Target, a blue (type 1) copper domain-containing protein from Alphaproteobacteria: MLQRYYIKDRISEELQVEMLEMSYSPEILYSEVGDKIIWPKSKGHNVEFIAGPTGFSPPKRSKMNKQFDVVLDIPGVYYYWCTPHKGTGMIGLIVVGKDISNKNEISNAKAVGKSKKKLAGLIEKLND

Starting design, an 88-residue minibinder: SDEDEDVEVIIDILLAISRYVMREIKEVERKLKKNGGNNKKLKKERDENKDVFRDLVEQLQNLYKEHPGLFDPERIKTLEELIKFLRW

This is the structural model for those sequences.
């Protein structure tokens, strides 16, 4: 029944997020269900997911200095940080499937130090 | 183990960031003394840096509780220095 809805016609993409000295680039990534998201390795950095839409089970934080890949299968807003740099504001968002319905839950997620103000600012930037 | 090596990298980055933020707080406090403590911008900057510092030290203390064997004498000495400054 649901197979009549042509989800298979879209080609999944590979998207990259760079880990710069004190930030991710882009800080807000827009992706679709099935896209592969890649953080190329960068010294002094990792990826640790903090929150996401209902049903999301965050993976174990990625190893420092190593590439990390993920496929996010649930539409919604996801929030992650660099483990040692979270207090200085190194955080990012991923919006899967143009779904921002959970943004208020994400805005209330754990934030420390400079990431508190940064998270609020990124949430305000989400496009409809 | 690979996990221990990973945690050691995190510890050393946190120690380095904490020392940097400590220096920034000392510099802002020095500027406040020169201005009689009457600068709202400097007071806000000091308070924000102190909040960041407290969080960084808390992260290090949690890592010490979880991985005490990864704190060699030099790392312990540095952590003790940061804790003393936190209480300053």
């Amino acid at each position: 029944m649901l197979q009549r809805y042509y989800i298979k016609d879209r080609i999944s993409e590979e998207l990259q997020v760079e880990m710069l000295e004190m930030s991710y680039s882009p800080e807000i990534l827009y992706s679709e269900v099935g896209d592969k998201i890649i953080w190329p390795k960068s010294k002094g950095h990792n990826v640790e997911f903090i929150a996401g839409p209902t049903g999301f089970s965050p993976p174990k934080r990625s190893k420092m200095n190593k590439q990390f890949d993920v496929v996010l299968d649930i539409p919604g807003v996801y929030y992650y940080w660099c483990t040692p740099h979270k207090g200085t504001g190194m955080i990012g968002l991923i919006v899967v499937g143009k779904d921002i319905s959970n943004k208020n839950e994400i805005s209330n997620a754990k934030a420390v130090g400079k990431s508190k103000k940064k998270l609020a600012g990124l949430i305000e930037k989400l496009n409809d | 183990s690979d996990e221990d090596e990973d945690v050691e990298v995190i510890i050393d980055i946190l120690l380095a960031i904490s020392r940097y933020v400590m220096r920034e707080i000392k510099e802002v406090e020095r500027k406040l003394k020169k201005n009689g403590g009457n600068n709202k911008k400097l007071k806000k900057e000091r308070d924000e840096n102190k909040d960041v510092f407290r969080d960084l030290v808390e992260q290090l203390q949690n890592l010490y509780k979880e991985h005490p064997g990864l704190f060699d004498p030099e790392r312990i000495k540095t952590l003790e220095e940061l804790i003393k400054f936190l209480r300053w």

The binder's first helix lies across target Gly44, Met64, Pro84 and His85, beside the basic Arg61 and Lys63. Its second helix meets target Lys86 and the stretch from Val112 to Lys114. Every structure and outcome here is computed, not measured in a lab. Each step mutates the current lead, the best binder so far, and is judged against it.

Would the V9A, I17V, G69Q variant be a stronger or a weaker candidate?

Prediction: Neither, it seems, so the starting design stays. Binder Ala9 still rests on target Met64, while the shorter Val17 only grazes target His85. Binder position 69 lies in a loop without lasting target contact.

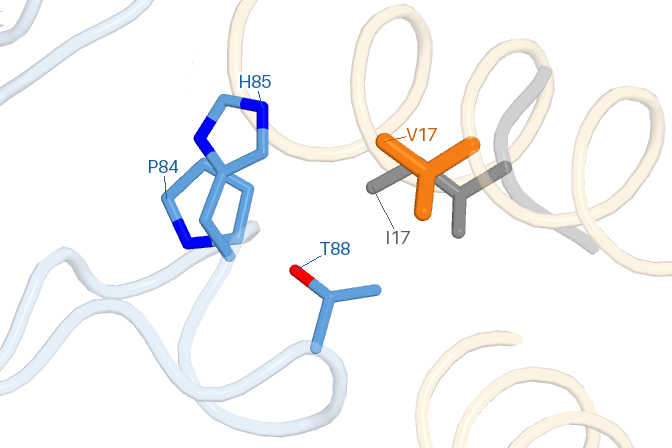
I17V near target Pro84, His85 and Thr88, with the old side chain gray, the new one orange and target residues blue. The close-ups each come from a single predicted structure, whose polar contacts are dashed; the description keeps to bonds found in a majority of the models.

Do D2E and I10L strengthen or weaken the modelled complex?

Prediction: They strengthen it greatly, and both are carried forward. Binder Glu2 forms a salt bridge with target Lys63, which the shorter aspartate hardly reached. Leu10 meets target Met64, Thr83 and Pro84, as isoleucine did, and binder Glu48 gains packing against target Gly113 and Lys114. Longer reach and different branching may both help, but their effects cannot be separated.

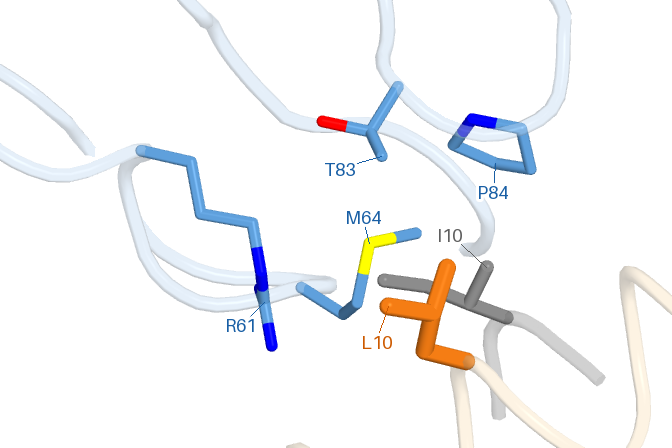
I10L among target Arg61, Met64, Thr83 and Pro84.

How do I13T, V52A and H67K change predicted affinity?

Prediction: They probably raise it, and this variant becomes the current lead. Binder Thr13 keeps target Gly44 and Pro84 and adds Met64, Ala52 stays on target Gly87, and loop position 67 remains unengaged. Smaller side chains may let the helices settle closer, since binder Ile17, Tyr20 and Asp51 gain target Thr88, Met22 and Gly113, respectively.

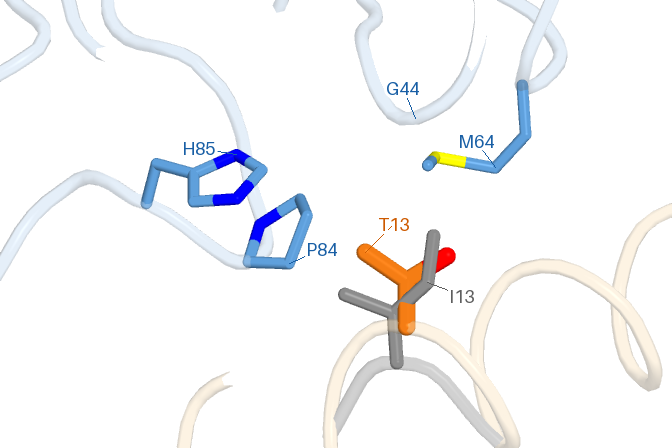
I13T beside target Gly44, Met64, Pro84 and His85.

Briefly: K44Q with N62D, and expected binding?

Prediction: No real effect, so neither is kept. Binder Gln44 removes a positive charge near target Lys117, suggesting that this repulsion costs little. Binder position 62 stays off the interface.

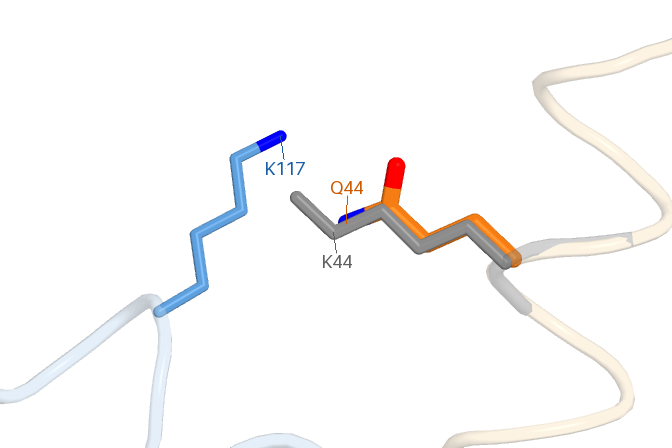
K44Q near target Lys117.

Is the D6Q, V7S, L14K variant a gain, a loss or neutral?

Prediction: A large loss, and the binder can no longer be placed reliably. In the current lead, Asp6 pairs with target Arg61 and hydrogen-bonds to the Met64 backbone, Val7 skims target Arg61, and Leu14 covers target Pro84. Removing the acid and putting a charge against proline are both plausible causes.

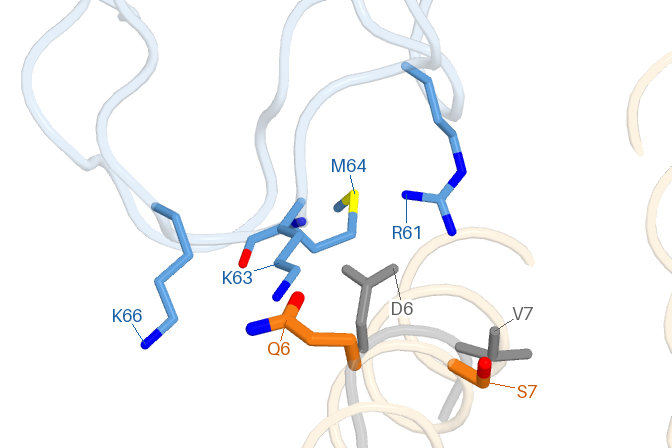
D6Q and V7S laid onto the earlier pose, near target Arg61, Lys63 and Met64.

After L14W, V21E and L56M, how well is the binder expected to bind?

Prediction: Probably less well than before. Binder Trp14 adds target Thr83 to its Pro84 contact, while positions 21 and 56 remain marginal. However, binder Thr13, Ile17 and Tyr20 lose target Gly44, Thr88 and Met22, respectively, perhaps because the bulky indole displaces the first helix.

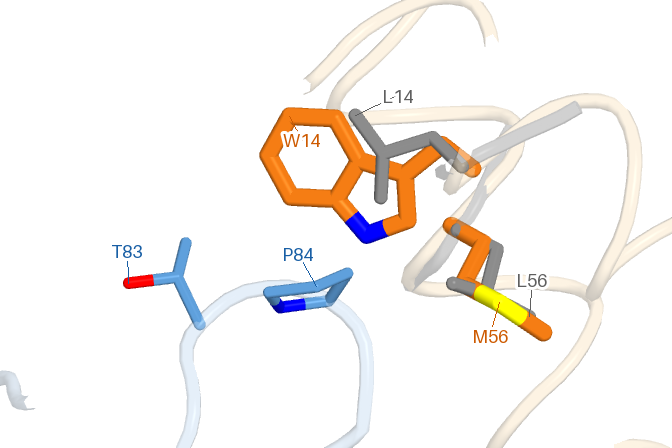
L14W and L56M beside target Thr83 and Pro84.

Would E24Q, E27R and D51E make a stronger or a weaker candidate?

Prediction: It seems equivalent, and the current lead stays. Like aspartate, binder Glu51 pairs with target Lys116 and hydrogen-bonds to the Gly113 backbone, so either acid appears to serve. Its added contact with target Val112 brings no evident benefit, and binder positions 24 and 27 have no stable partner.

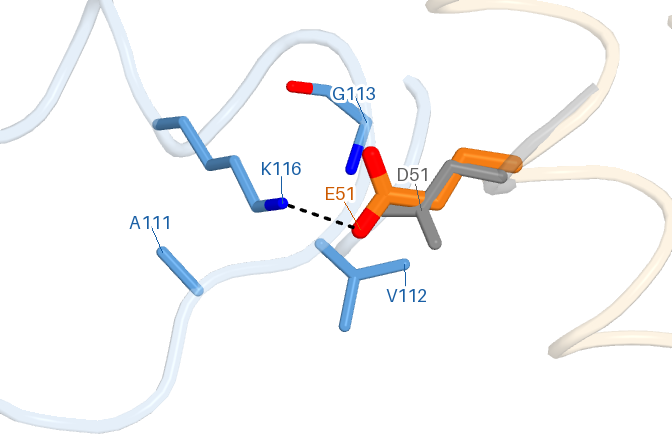
D51E near target Val112, Gly113 and Lys116.

Do Y20F and Q59E strengthen or weaken the modelled complex?

Prediction: They do neither. Binder Phe20 loses tyrosine's contact with target Met22, while Glu59 turns a faint contact with target Lys86 into a salt bridge. These changes may cancel, or both may be minor.

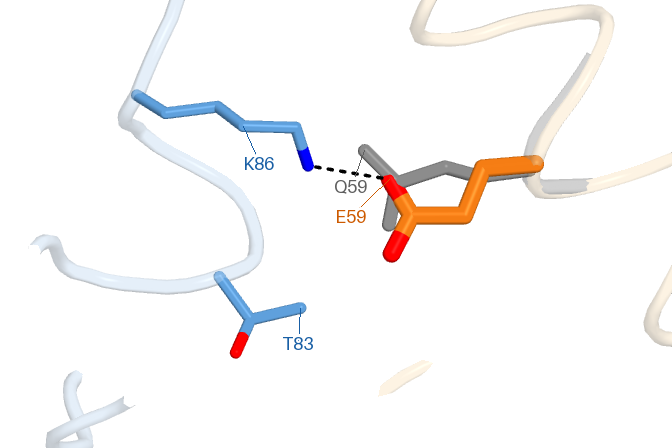
Q59E beside target Thr83 and Lys86.

How do D6N, K44F and D51K change predicted affinity?

Prediction: They probably lower it sharply. Binder Asn6 keeps the backbone hydrogen bond to target Met64 but loses the Arg61 salt bridge. Lys51 gives up both polar links, to target Gly113 and Lys116, and Phe44 finds no partner. Stripping acids from a binder facing such a basic surface is the likely problem.

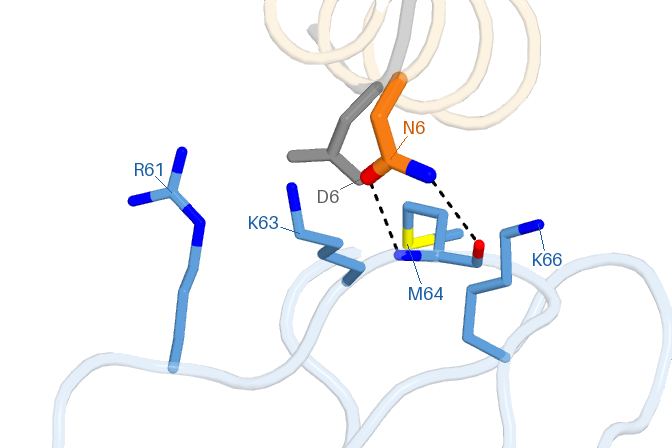
D6N near target Arg61, Lys63 and Met64.

Briefly: D55P with L56M, and expected binding?

Prediction: They impair it severely. Binder Pro55 still touches target Val112 but cannot replace aspartate's salt bridge to Lys86, and Met56 remains peripheral. Proline lacks a backbone amide hydrogen and may distort the second helix, consistent with binder Glu48 losing target Gly113 and Lys114.

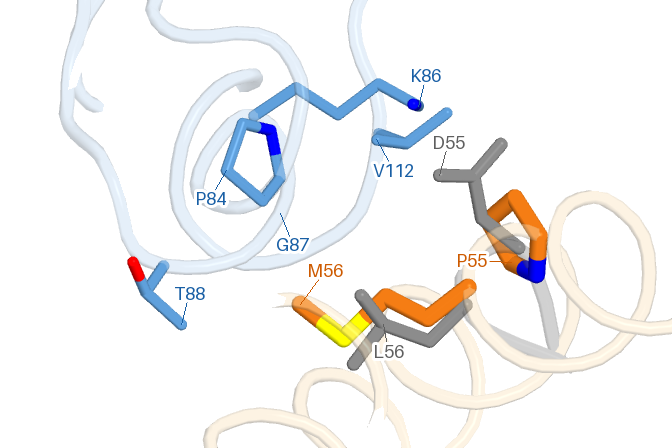
D55P and L56M near target Pro84, Lys86 and Val112.

Is the K44Y, Q59D variant a gain, a loss or neutral?

Prediction: Neutral. Binder Tyr44 removes the like charge near target Lys117, and Asp59 pairs with target Lys86. Again, an extra salt bridge from position 59 brings no apparent advantage.

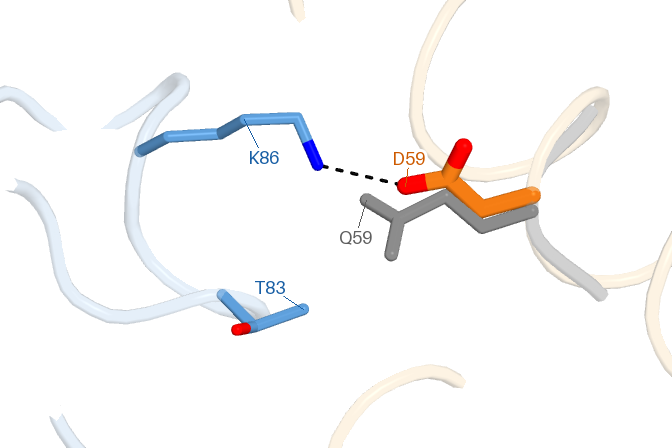
Q59D beside target Thr83 and Lys86.

After K44D and E48S, how well is the binder expected to bind?

Prediction: Probably about as well as before. Binder Asp44 turns repulsion from target Lys117 into a salt bridge, and Ser48 retains packing against target Gly113 and Lys114. The new pair may add little because water competes for exposed charges.

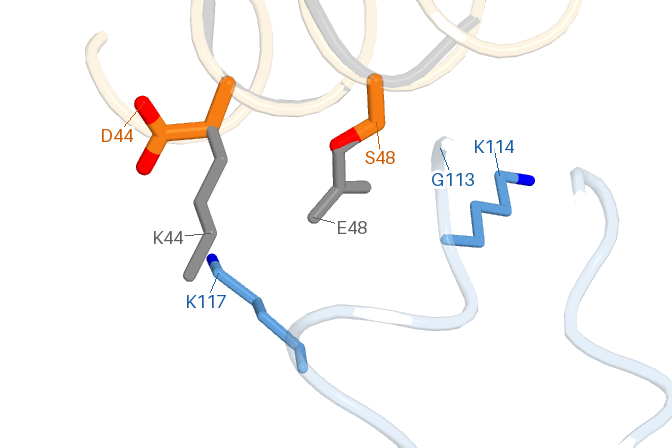
E48S and K44D near target Gly113, Lys114 and Lys117.

Would N35A and K41A make a stronger or a weaker candidate?

Prediction: Neither, it seems. These helical binder positions make no lasting target contact before or after, so alanine removes nothing from the interface.

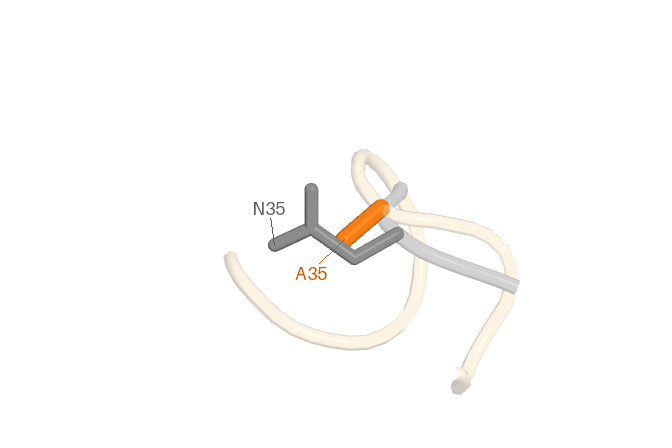
N35A, with no target residue close enough to draw.

Do N49L, D51E and K77A strengthen or weaken the modelled complex?

Prediction: They do neither. Binder Leu49 lies against target Lys114, which asparagine only brushed, without evident reward. Glu51 preserves the links to target Gly113 and Lys116, and position 77, in the binder's third helix, is uninvolved.

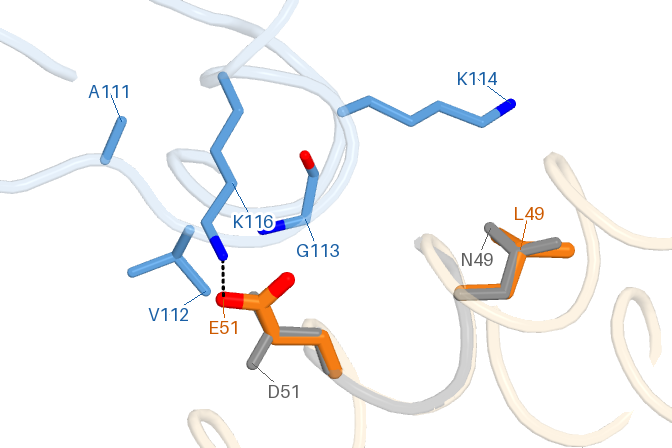
D51E and N49L near target Gly113, Lys114 and Lys116.

How do I17L, D55S and Q59N change predicted affinity?

Prediction: They probably lower it. Binder Leu17 trades target Pro84 for Met22, and Ser55 loses the salt bridge to target Lys86. Either could outweigh the new hydrogen bond from Asn59 to the backbone of target Thr83.

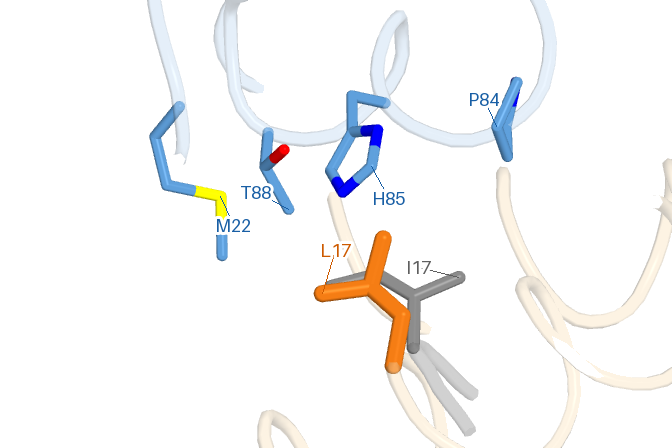
I17L among target Met22, Pro84, His85 and Thr88.

Briefly: V9Y, L10M and A52H, and expected binding?

Prediction: They impair it. Each new side chain touches more of the target: Tyr9 adds Gly44 and Asn65, Met10 adds Arg61 and Thr83, and His52 adds Thr88. Yet binder Thr13 loses target Gly44 and Met64, and Ile17 loses target Thr88, suggesting that larger residues crowd out their neighbors.

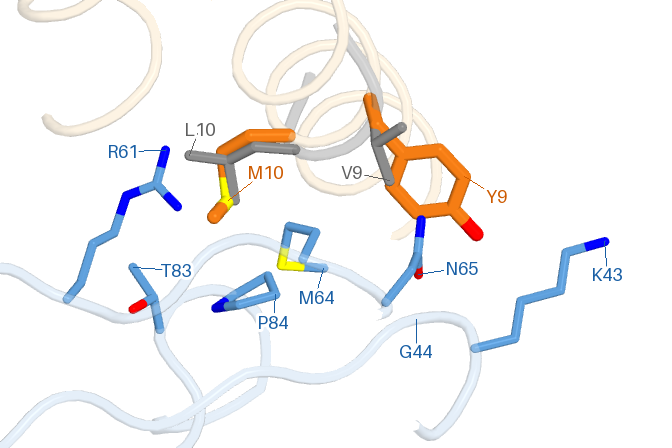
L10M and V9Y near target Gly44, Arg61, Met64, Asn65 and Pro84.

Is the E2W, L10I, I17S variant a gain, a loss or neutral?

Prediction: A large loss. Binder Trp2 exchanges the salt bridge with target Lys63 for packing against Arg61 and Thr83, and binder Asp6 loses its anchoring contacts. Ile10 lets go of target Pro84, while Ser17 replaces broad packing with a hydrogen bond to target His85. Any of these could contribute.

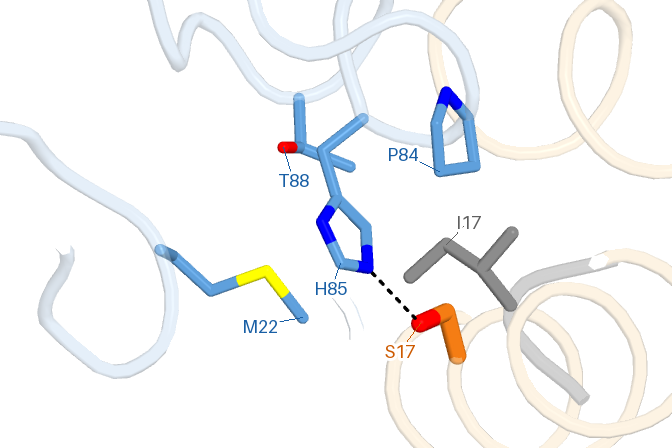
I17S among target Met22, Pro84, His85 and Thr88.

After Y20F and L56D, how well is the binder expected to bind?

Prediction: Probably about as well as before. Binder Phe20 again loses target Met22, and Asp56, like leucine, only skims target Pro84. Both positions appear tolerant.

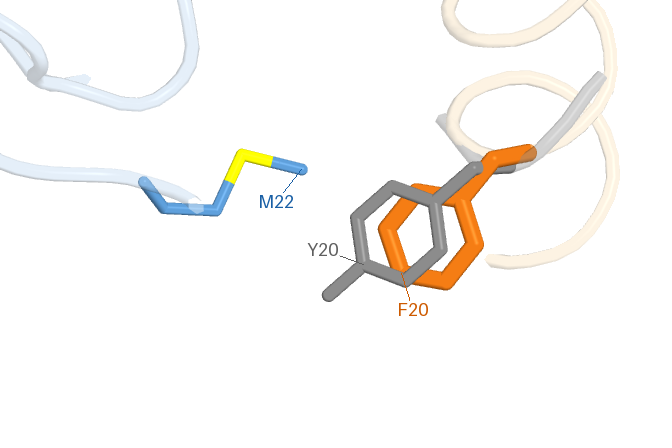
Y20F near target Met22.

The best design overall carries D2E, I10L, I13T, V52A and H67K, and is predicted to bind far better than the start: SEEDEDVEVLIDTLLAISRYVMREIKEVERKLKKNGGNNKKLKKERDENKDAFRDLVEQLQNLYKEKPGLFDPERIKTLEELIKFLRW

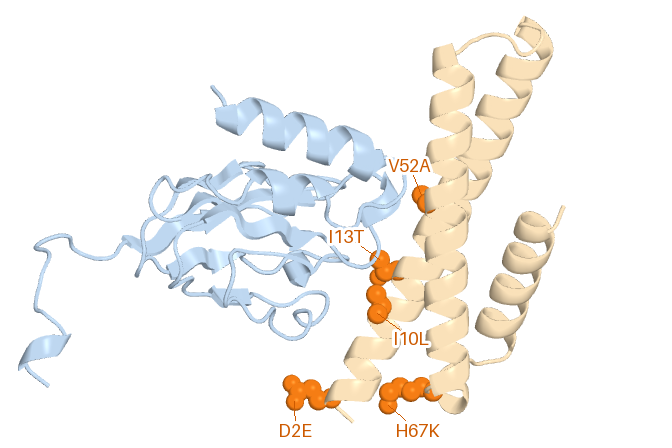
The final complex, with the target pale blue, the binder pale orange and side chains that differ from the start as orange spheres.

The predictions favor a compact, mostly nonpolar center: binder Val9, Leu10, Thr13, Leu14 and Ile17 over target Met64, Pro84 and their neighbors, with a small Ala52 against target Gly87. Around it they favor acids, with binder Glu2, Asp6, Asp51 (or glutamate) and Asp55 facing target Lys63, Arg61, Lys116 and Lys86, respectively. Further acids at binder positions 44 and 59 appear to add little.

The predictions disfavor variants that remove the established acids, put proline in the second helix, crowd positions 9, 14 or 52, or place lysine at 14 or serine at 17. Because the mutations come in groups, each of these preferences remains an inference.